# Designing an antibody against a bacterial TUDOR domain protein

The target is the bacterial hypervirulence associated protein TUDOR domain-containing protein.

Target sequence: MKDFSTNTEVRWNWGEGHATGYIREKFTDRVVRDIDGTEVVRDADEENPAYLVEQDDGQEVLKSASELEKAET

Starting antibody Fv, numbered sequentially along each chain: VH: EVQLVESGGGLVQPGGSLRLSCAASGFTSDNPKMHWVRQAPGKGLEWVAAINLRRLTGYYADSVKGRFTISADTSKNTAYLQMNSLRAEDTAVYYCSRWESVIKLRVWGQGTLVTVSS VL: DIQMTQSPSSLSASVGDRVTITCRASQDIENRFAWYQQKPGKAPKLLIYSATSLQSGVPSRFSGSRSGTDFTLTISSLQPEDFATYYCQQNGNLPWTFGQGTKVEIK

A model of the two together, with the target as the first chain:
């Protein structure tokens, strides 16, 4: 079970590579967010929460814990 | 009525400065993003900058980094674009834009013209 | 930056025609895509958000579709008020990027 604290840097698959960002908010129930003109849904629960993640360029995304990895090397 | 109104455009010489304002009214959602987009005469749309109104962090296109600063005064429902070291290629109509999620609408102002010419 | 390749750059059509405009993203952007209409001297007007969702107040003759990184705006029966320039936009990354536009003119 993956669990990330606020401000942890994470990464996920995006395009042909990866994107990164910082954990800003956690959800443990189904969440629907309207992120700046795009509707995004995640069916979160305690075992697979969803996170609002902010990239360095200000883009926000909503990702399940299962889609994320800690970005440390 | 959900509305954005830009102001502060005008004629300025190269190297000069202007400050644009974007006054918001009628927004009910907590969507934190506001964007500036410009359009040079007869050309397409170019994204310029964005601010996260909750965190007050700004993000910039490469063409304006170091010259433009986006900010906001949330008590006045107004965002600002400080434009320094203006160049001829900055000549455009500048629009502010914000999403209102309650009614699923991307609101645009009517634009303010910035002309950079000797 | 994500490039948006829009085609055609212009077209001529008659009232009642079916019009199709396409846009290709340079990478997968999911549904983070919109179509806009712009008339001279006016701000852009949102038509389609989330790739396929019709903006409130937009006539049902407008529709959007997506296949992978290919996006299509269709006007099923062109009306006189639809003569304008149309832009596609990705909002998956900053900077936002727009297609170069498609000018729809009276034949």

Every structure and binding outcome here comes from computation, and none has been measured.

## Candidate 1

Light-chain R32→F is predicted to improve binding. Arginine in this CDR-L1 position lies against target W14 and T38, close to the like charge of target K63. Phenylalanine rests on target I35, T38 and V40, probably trading repulsion for hydrophobic packing. Light-chain N91 also gains a hydrogen bond to the target D36 backbone. This becomes the running best.

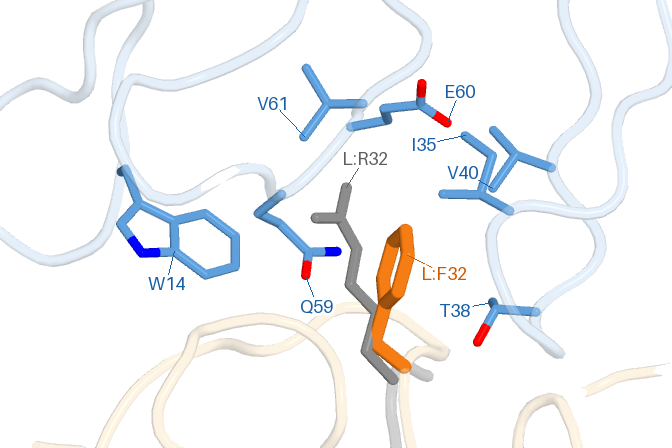
Light-chain R32→F beside target W14, I35, T38 and V40, with the old side chain gray, the new orange and the target blue. Dashes in these pictures mark polar contacts in a single prediction; the discussion ignores those that don't recur across predictions.

## Candidate 2

With light-chain S50→A in CDR-L2, the modelled interaction gets weaker. Alanine touches target T38 but lacks the hydroxyl that bonds to the target E39 backbone. Light-chain N31 loses its bond to that backbone too, and light-chain F32 leaves target I35, suggesting that serine steadies its neighbors. Serine stays.

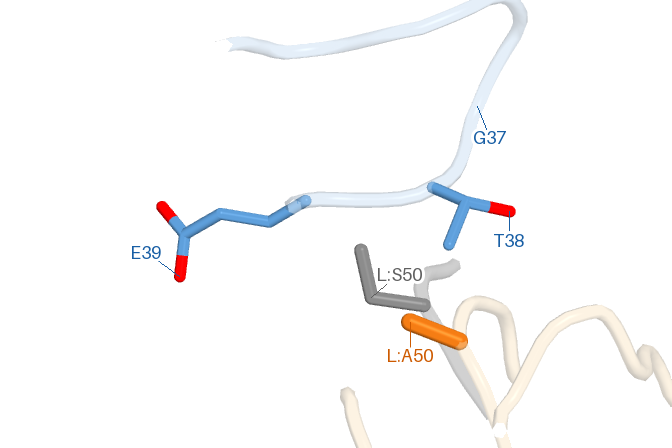
Light-chain S50→A with target G37, T38 and E39.

## Candidate 3

Heavy-chain K33→Y in CDR-H1 is predicted to impair binding severely. Lysine contacts target D36 and hydrogen-bonds to the target G58 backbone. The bulkier ring may fit poorly in these surroundings, but the variant has no reliable pose to inspect. It is dropped.

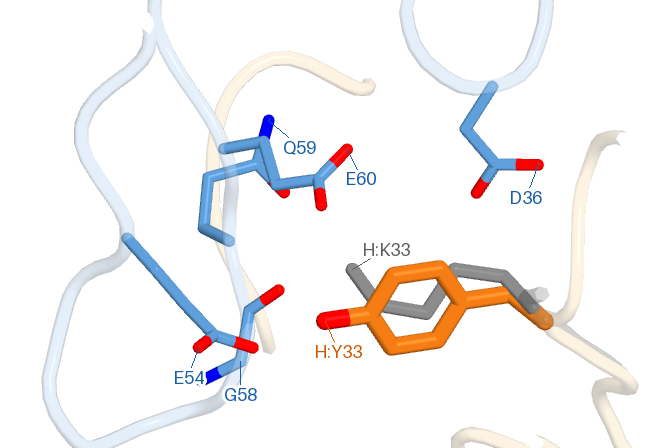
Heavy-chain K33→Y overlaid on the earlier pose, near target D36 and G58.

## Candidate 4

Light-chain F32→I, G92→D and L94→F together make the modelled interaction much weaker. They alter the ring covering target I35, T38 and V40, plus CDR-L3 positions beside target Q59 and D57. The complex becomes too uncertain to explain, and all three are discarded.

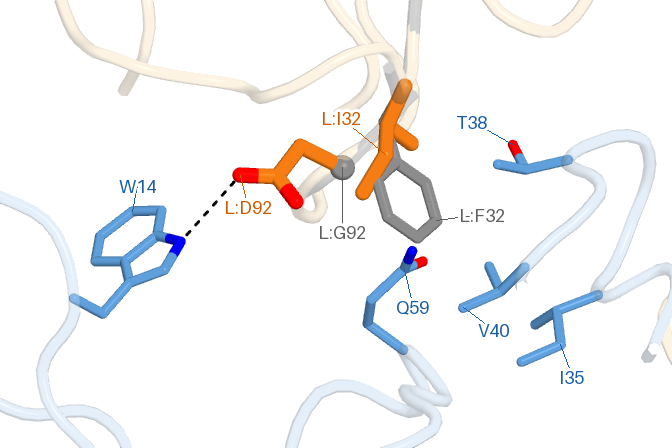
Light-chain F32→I and G92→D among target W14, I35, T38, V40 and Q59.

## Candidate 5

Heavy-chain T57→I with light-chain N31→L and G92→A is predicted to improve binding. Light-chain A92 settles against target W14, where glycine only grazed target Q59. Light-chain L31 gives up the bond to the target E39 backbone, while heavy-chain position 57 makes no lasting contact either way.

Elsewhere, heavy-chain R54 gains a salt bridge to target E60, and heavy-chain Y59 bonds to the target D56 backbone. A methyl against tryptophan plausibly helps, but its effect is not isolated. All three carry forward.

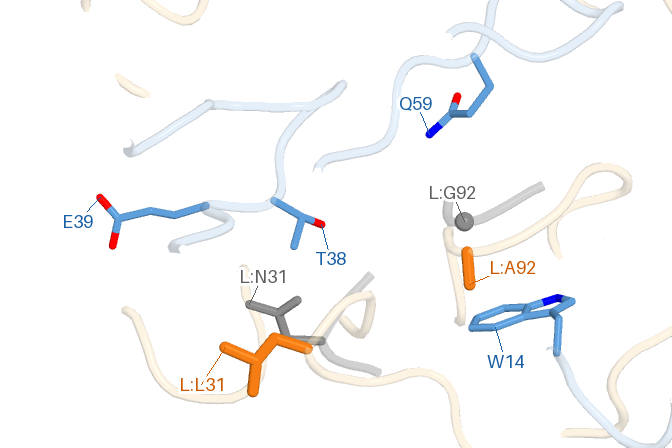
Light-chain N31→L and G92→A with target W14, T38, E39 and Q59.

## Candidate 6

Heavy-chain K33→Y, tried on the updated running best, again leaves the modelled interaction far weaker. Lysine sits against target D36 and G58, whereas the tyrosine variant cannot be placed dependably. Lysine remains.

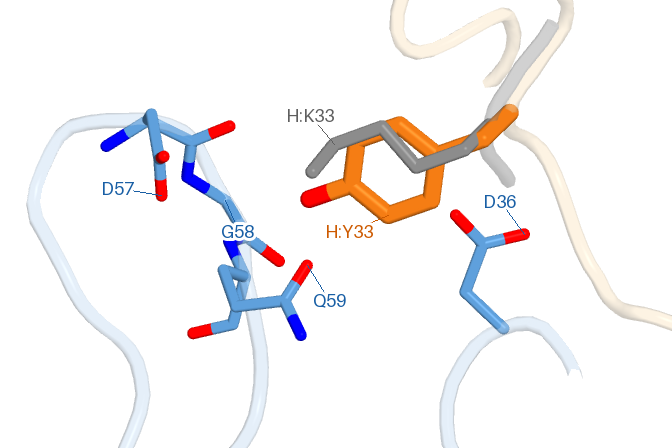
Heavy-chain K33→Y superimposed on the earlier pose beside target D36, D57 and G58.

## Candidate 7

Light-chain L94→V leaves predicted binding essentially unchanged. The shorter side chain loses a glancing contact with target D57, which heavy-chain I57 now meets. Heavy-chain Y59 loses its bond to target D56, and light-chain Q27 leaves target G15. These shifts may offset one another, and leucine is kept.

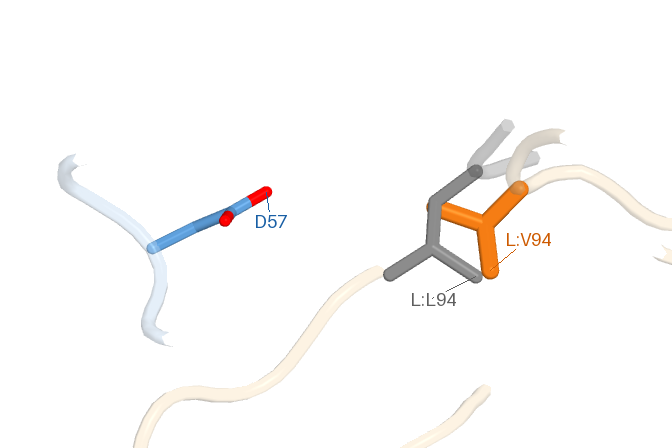
Light-chain L94→V near target D57.

## Candidate 8

After heavy-chain R106→N in CDR-H3, the modelled interaction gets much weaker. Arginine holds target D36 through a salt bridge and a backbone hydrogen bond. Asparagine makes neither, and heavy-chain N31 and W99 also lose contact with that aspartate. Charge and reach both appear important, so arginine stays.

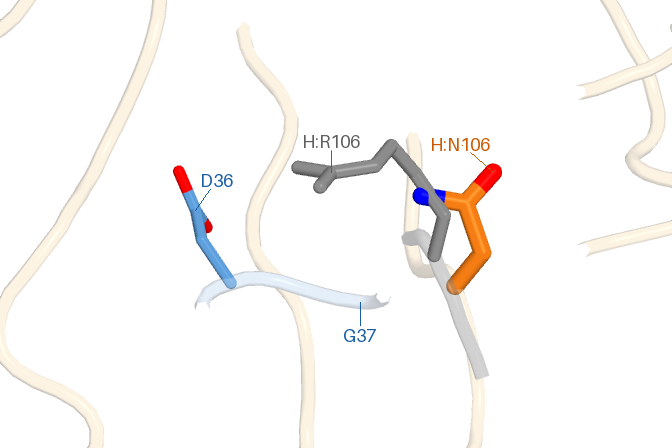
Heavy-chain R106→N beside target D36 and G37.

## Candidate 9

Heavy-chain K33→Y and L105→D, combined with light-chain W96→Y, are predicted to improve binding. Light-chain Y96 in CDR-L3 presses against and hydrogen-bonds to target D36, which tryptophan merely brushed. Heavy-chain Y33 keeps lysine's contact with that aspartate and bonds to the target G58 backbone. Heavy-chain position 105 has no steady target partner before or after.

K33→Y fares badly alone, so its companions apparently accommodate or compensate for it, perhaps because the smaller light-chain ring makes room. The trio joins the running best.

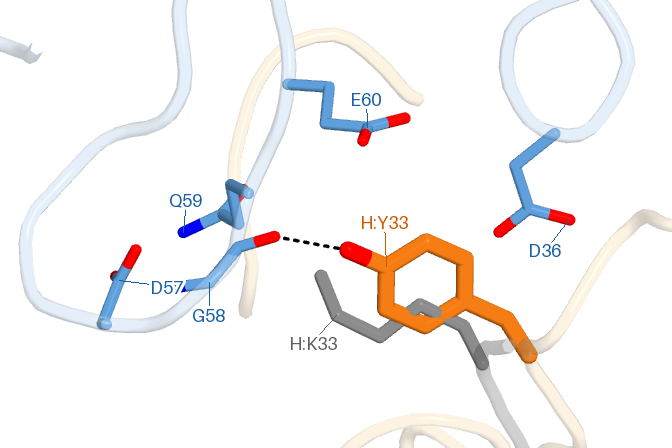
Heavy-chain K33→Y with target D36, G58 and Q59.

## Candidate 10

Heavy-chain Y33→N with light-chain D28→G and S50→Y is predicted to impair binding greatly. The set replaces residues that bond to the target backbone at G58 and E39, and one that skims target W14. No trustworthy pose emerges to show which matters, and the set is rejected.

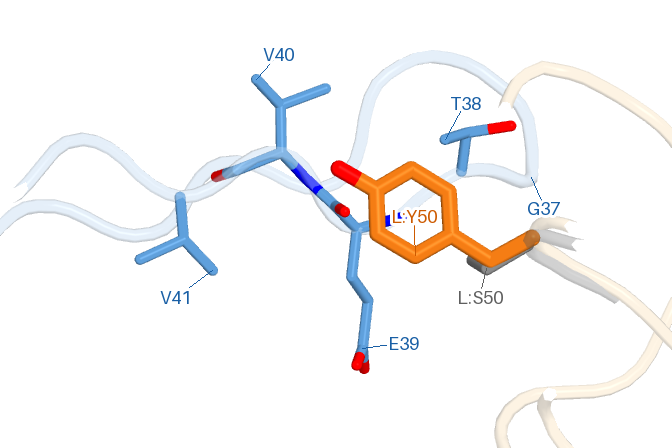
Light-chain S50→Y overlaid on the earlier pose near target T38, E39 and V40.

## Candidate 11

The modelled interaction holds steady with heavy-chain L56→G. Neither residue at this CDR-H2 position consistently touches the target, which may explain why the side chain is dispensable. The running best is unchanged.

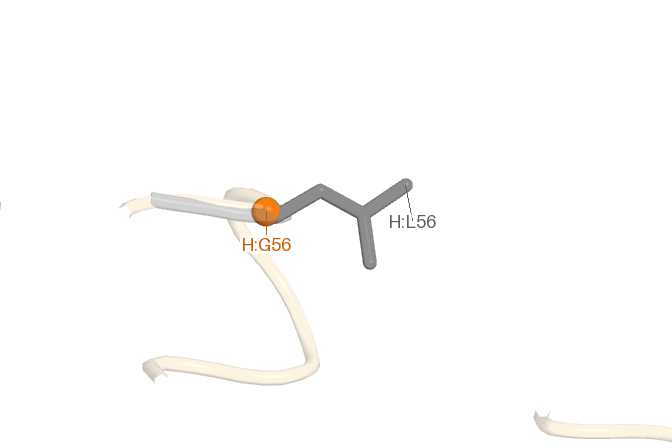
Heavy-chain L56→G, with no target residue close enough to draw.

## Candidate 12

Heavy-chain M34→V makes little difference to predicted binding. This CDR-H1 position has no stable target contact in either form, although heavy-chain R106 gains packing against target D36. The candidate is not adopted.

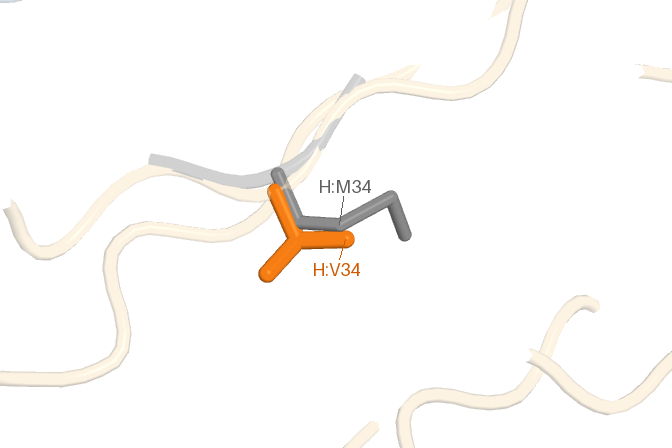
Heavy-chain M34→V, with no target residue in drawing range.

## Candidate 13

Heavy-chain W99→D plus light-chain E30→D and F32→G sharply weakens the modelled interaction. Two aromatic rings disappear, one covering target D34, D36 and G37, the other target I35, T38 and V40. The glutamate pairing with target R42 and K63 is also shortened. Lost packing and a new acid near target aspartates are plausible causes, though the pose is unresolved. None is kept.

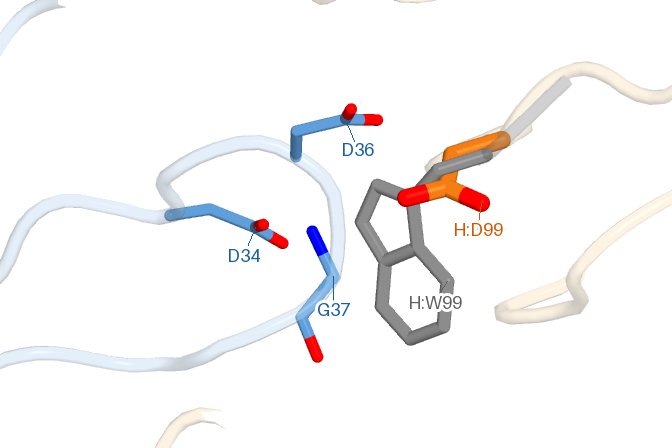
Heavy-chain W99→D superimposed on the earlier pose by target D34, D36 and G37.

## Candidate 14

Combining heavy-chain R54→H with light-chain I29→W and N91→K is predicted to impair binding heavily. Histidine loses the salt bridge to target E60. Light-chain K91 keeps the bond to the target D36 backbone but not to target T38, and light-chain W29, like isoleucine, only grazes target W14. Light-chain E30 also loses its salt bridges. These polar losses likely add up, and the running best stands.

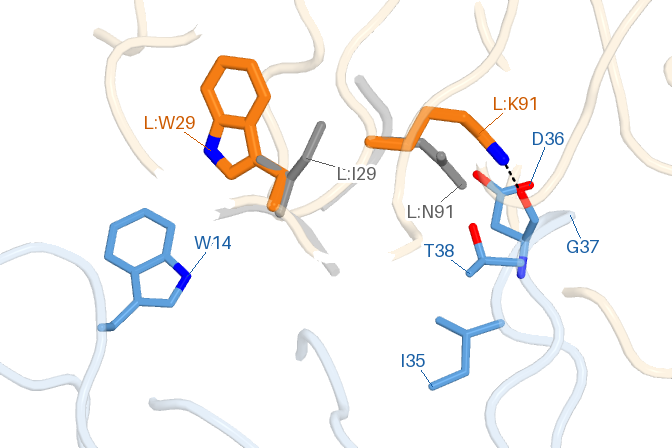
Light-chain N91→K and I29→W with target W14, D36 and T38.

## Candidate 15

With heavy-chain N31→R and R55→Q and light-chain framework Y49→N, the modelled interaction gets far weaker. Heavy-chain position 31 loses its hydrogen bond to target D36, and heavy-chain position 55 its salt bridge to target E54. New bonds to the target backbone at G58 and G37 apparently cannot compensate. All three are set aside.

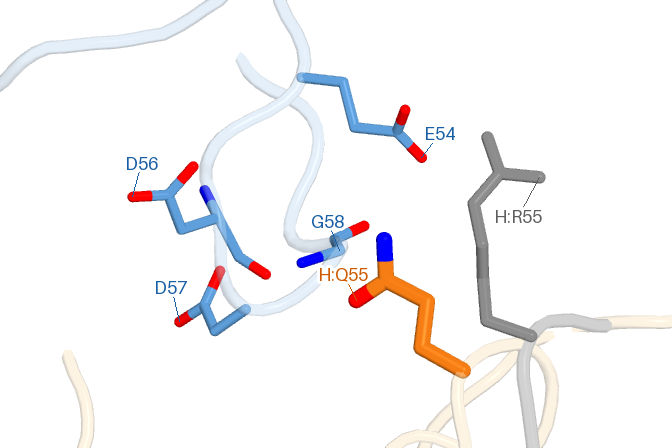
Heavy-chain R55→Q near target E54, D57 and G58.

## Candidate 16

Heavy-chain S101→D in CDR-H3 is predicted to impair binding drastically. Serine nestles against target D34, so an aspartate there probably repels it. The antibody shifts, heavy-chain D101 and W99 lose touch with target D34, and heavy-chain K104 loses its salt bridge to target E39. Serine is retained.

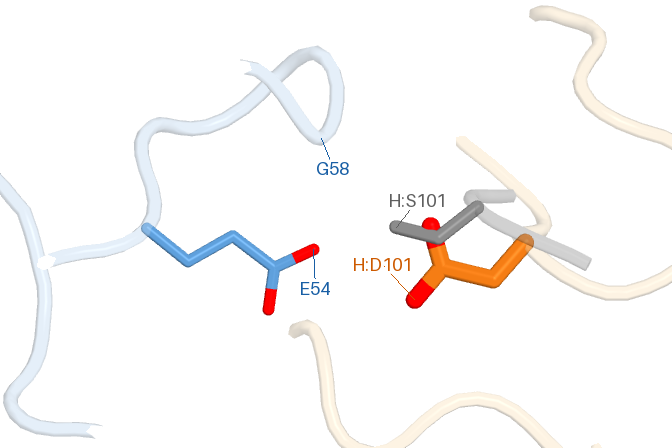
Heavy-chain S101→D, with the old binder laid onto the new pose, near target E54 and G58.

## Candidate 17

Heavy-chain N52→D and K104→R with light-chain F32→Y make the modelled interaction much weaker. The original residues respectively skim target G58, pair with target E39, and cover the target I35 patch. Each substitution looks conservative, and without a credible pose the contacts cannot explain the loss. The candidate is dropped.

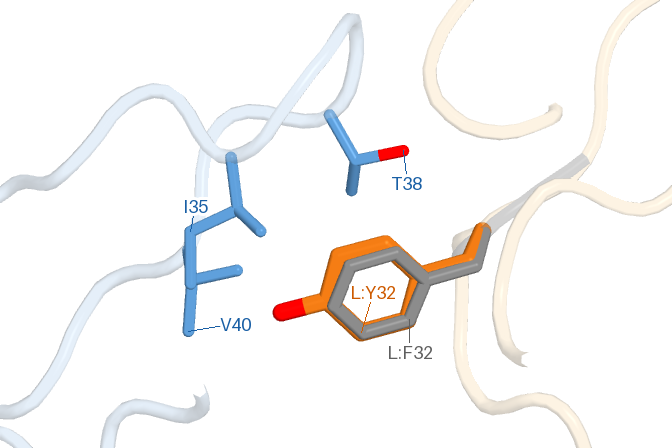
Light-chain F32→Y overlaid on the earlier pose beside target I35, T38 and V40.

## Candidate 18

With heavy-chain M34→V and L56→G and light-chain N93→D, the modelled interaction gets stronger. Light-chain D93 in CDR-L3 keeps asparagine's packing and hydrogen bond with target W14 and adds a bond to target Q59, both suitable donors for a carboxylate. Light-chain I2 also reaches target W14.

The heavy-chain substitutions lack steady target contacts and are individually neutral, which points to N93→D, although a joint effect remains possible. All three are kept.

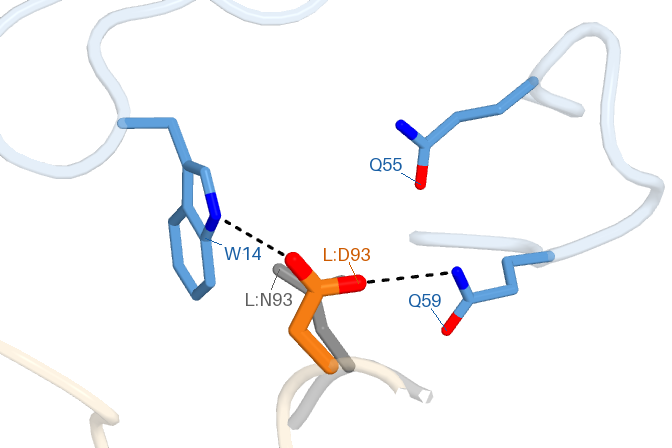
Light-chain N93→D with target W14, Q55 and Q59.

## The resulting design

Candidate 18 is the best overall, with far stronger predicted binding than the starting antibody.

Final sequence: VH: EVQLVESGGGLVQPGGSLRLSCAASGFTSDNPYVHWVRQAPGKGLEWVAAINLRRGIGYYADSVKGRFTISADTSKNTAYLQMNSLRAEDTAVYYCSRWESVIKDRVWGQGTLVTVSS VL: DIQMTQSPSSLSASVGDRVTITCRASQDIELFFAWYQQKPGKAPKLLIYSATSLQSGVPSRFSGSRSGTDFTLTISSLQPEDFATYYCQQNADLPYTFGQGTKVEIK

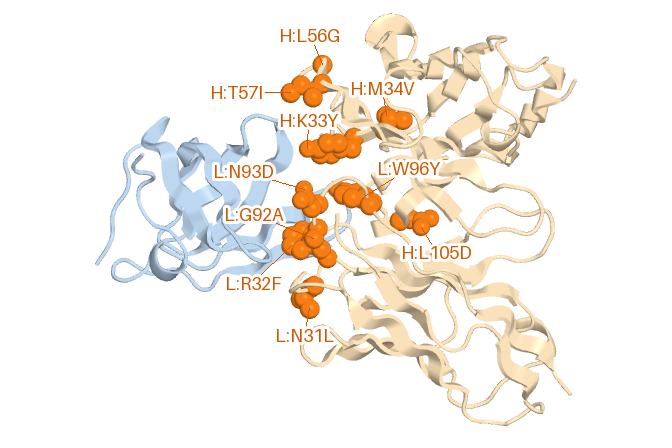
The whole final complex, with the target pale blue, the binder pale orange and side chains that differ from the start as orange spheres.

## What this target wants

The predictions favor surrounding target D36 with a long positive side chain, heavy-chain R106, and hydrogen-bond donors: heavy-chain N31 and H35 and light-chain Y96. Heavy-chain W99 lays a broad ring over the same loop, while small, neutral heavy-chain S101 suits target D34. Heavy-chain R55 and K104 supply positive partners for target E54 and E39.

On the light chain, the models favor hydrophobic F32 against target I35 and V40, with polar light-chain S50 and N91 bonding to the target backbone. Around target W14, the favored design uses compact light-chain A92 and the hydrogen-bond acceptor light-chain D93.

The predictions argue against an acid at heavy-chain 101, a short neutral residue at heavy-chain 106, or removing the light-chain S50 hydroxyl. Heavy-chain Y33 depends on context: it is favored only in the company of heavy-chain D105 and light-chain Y96.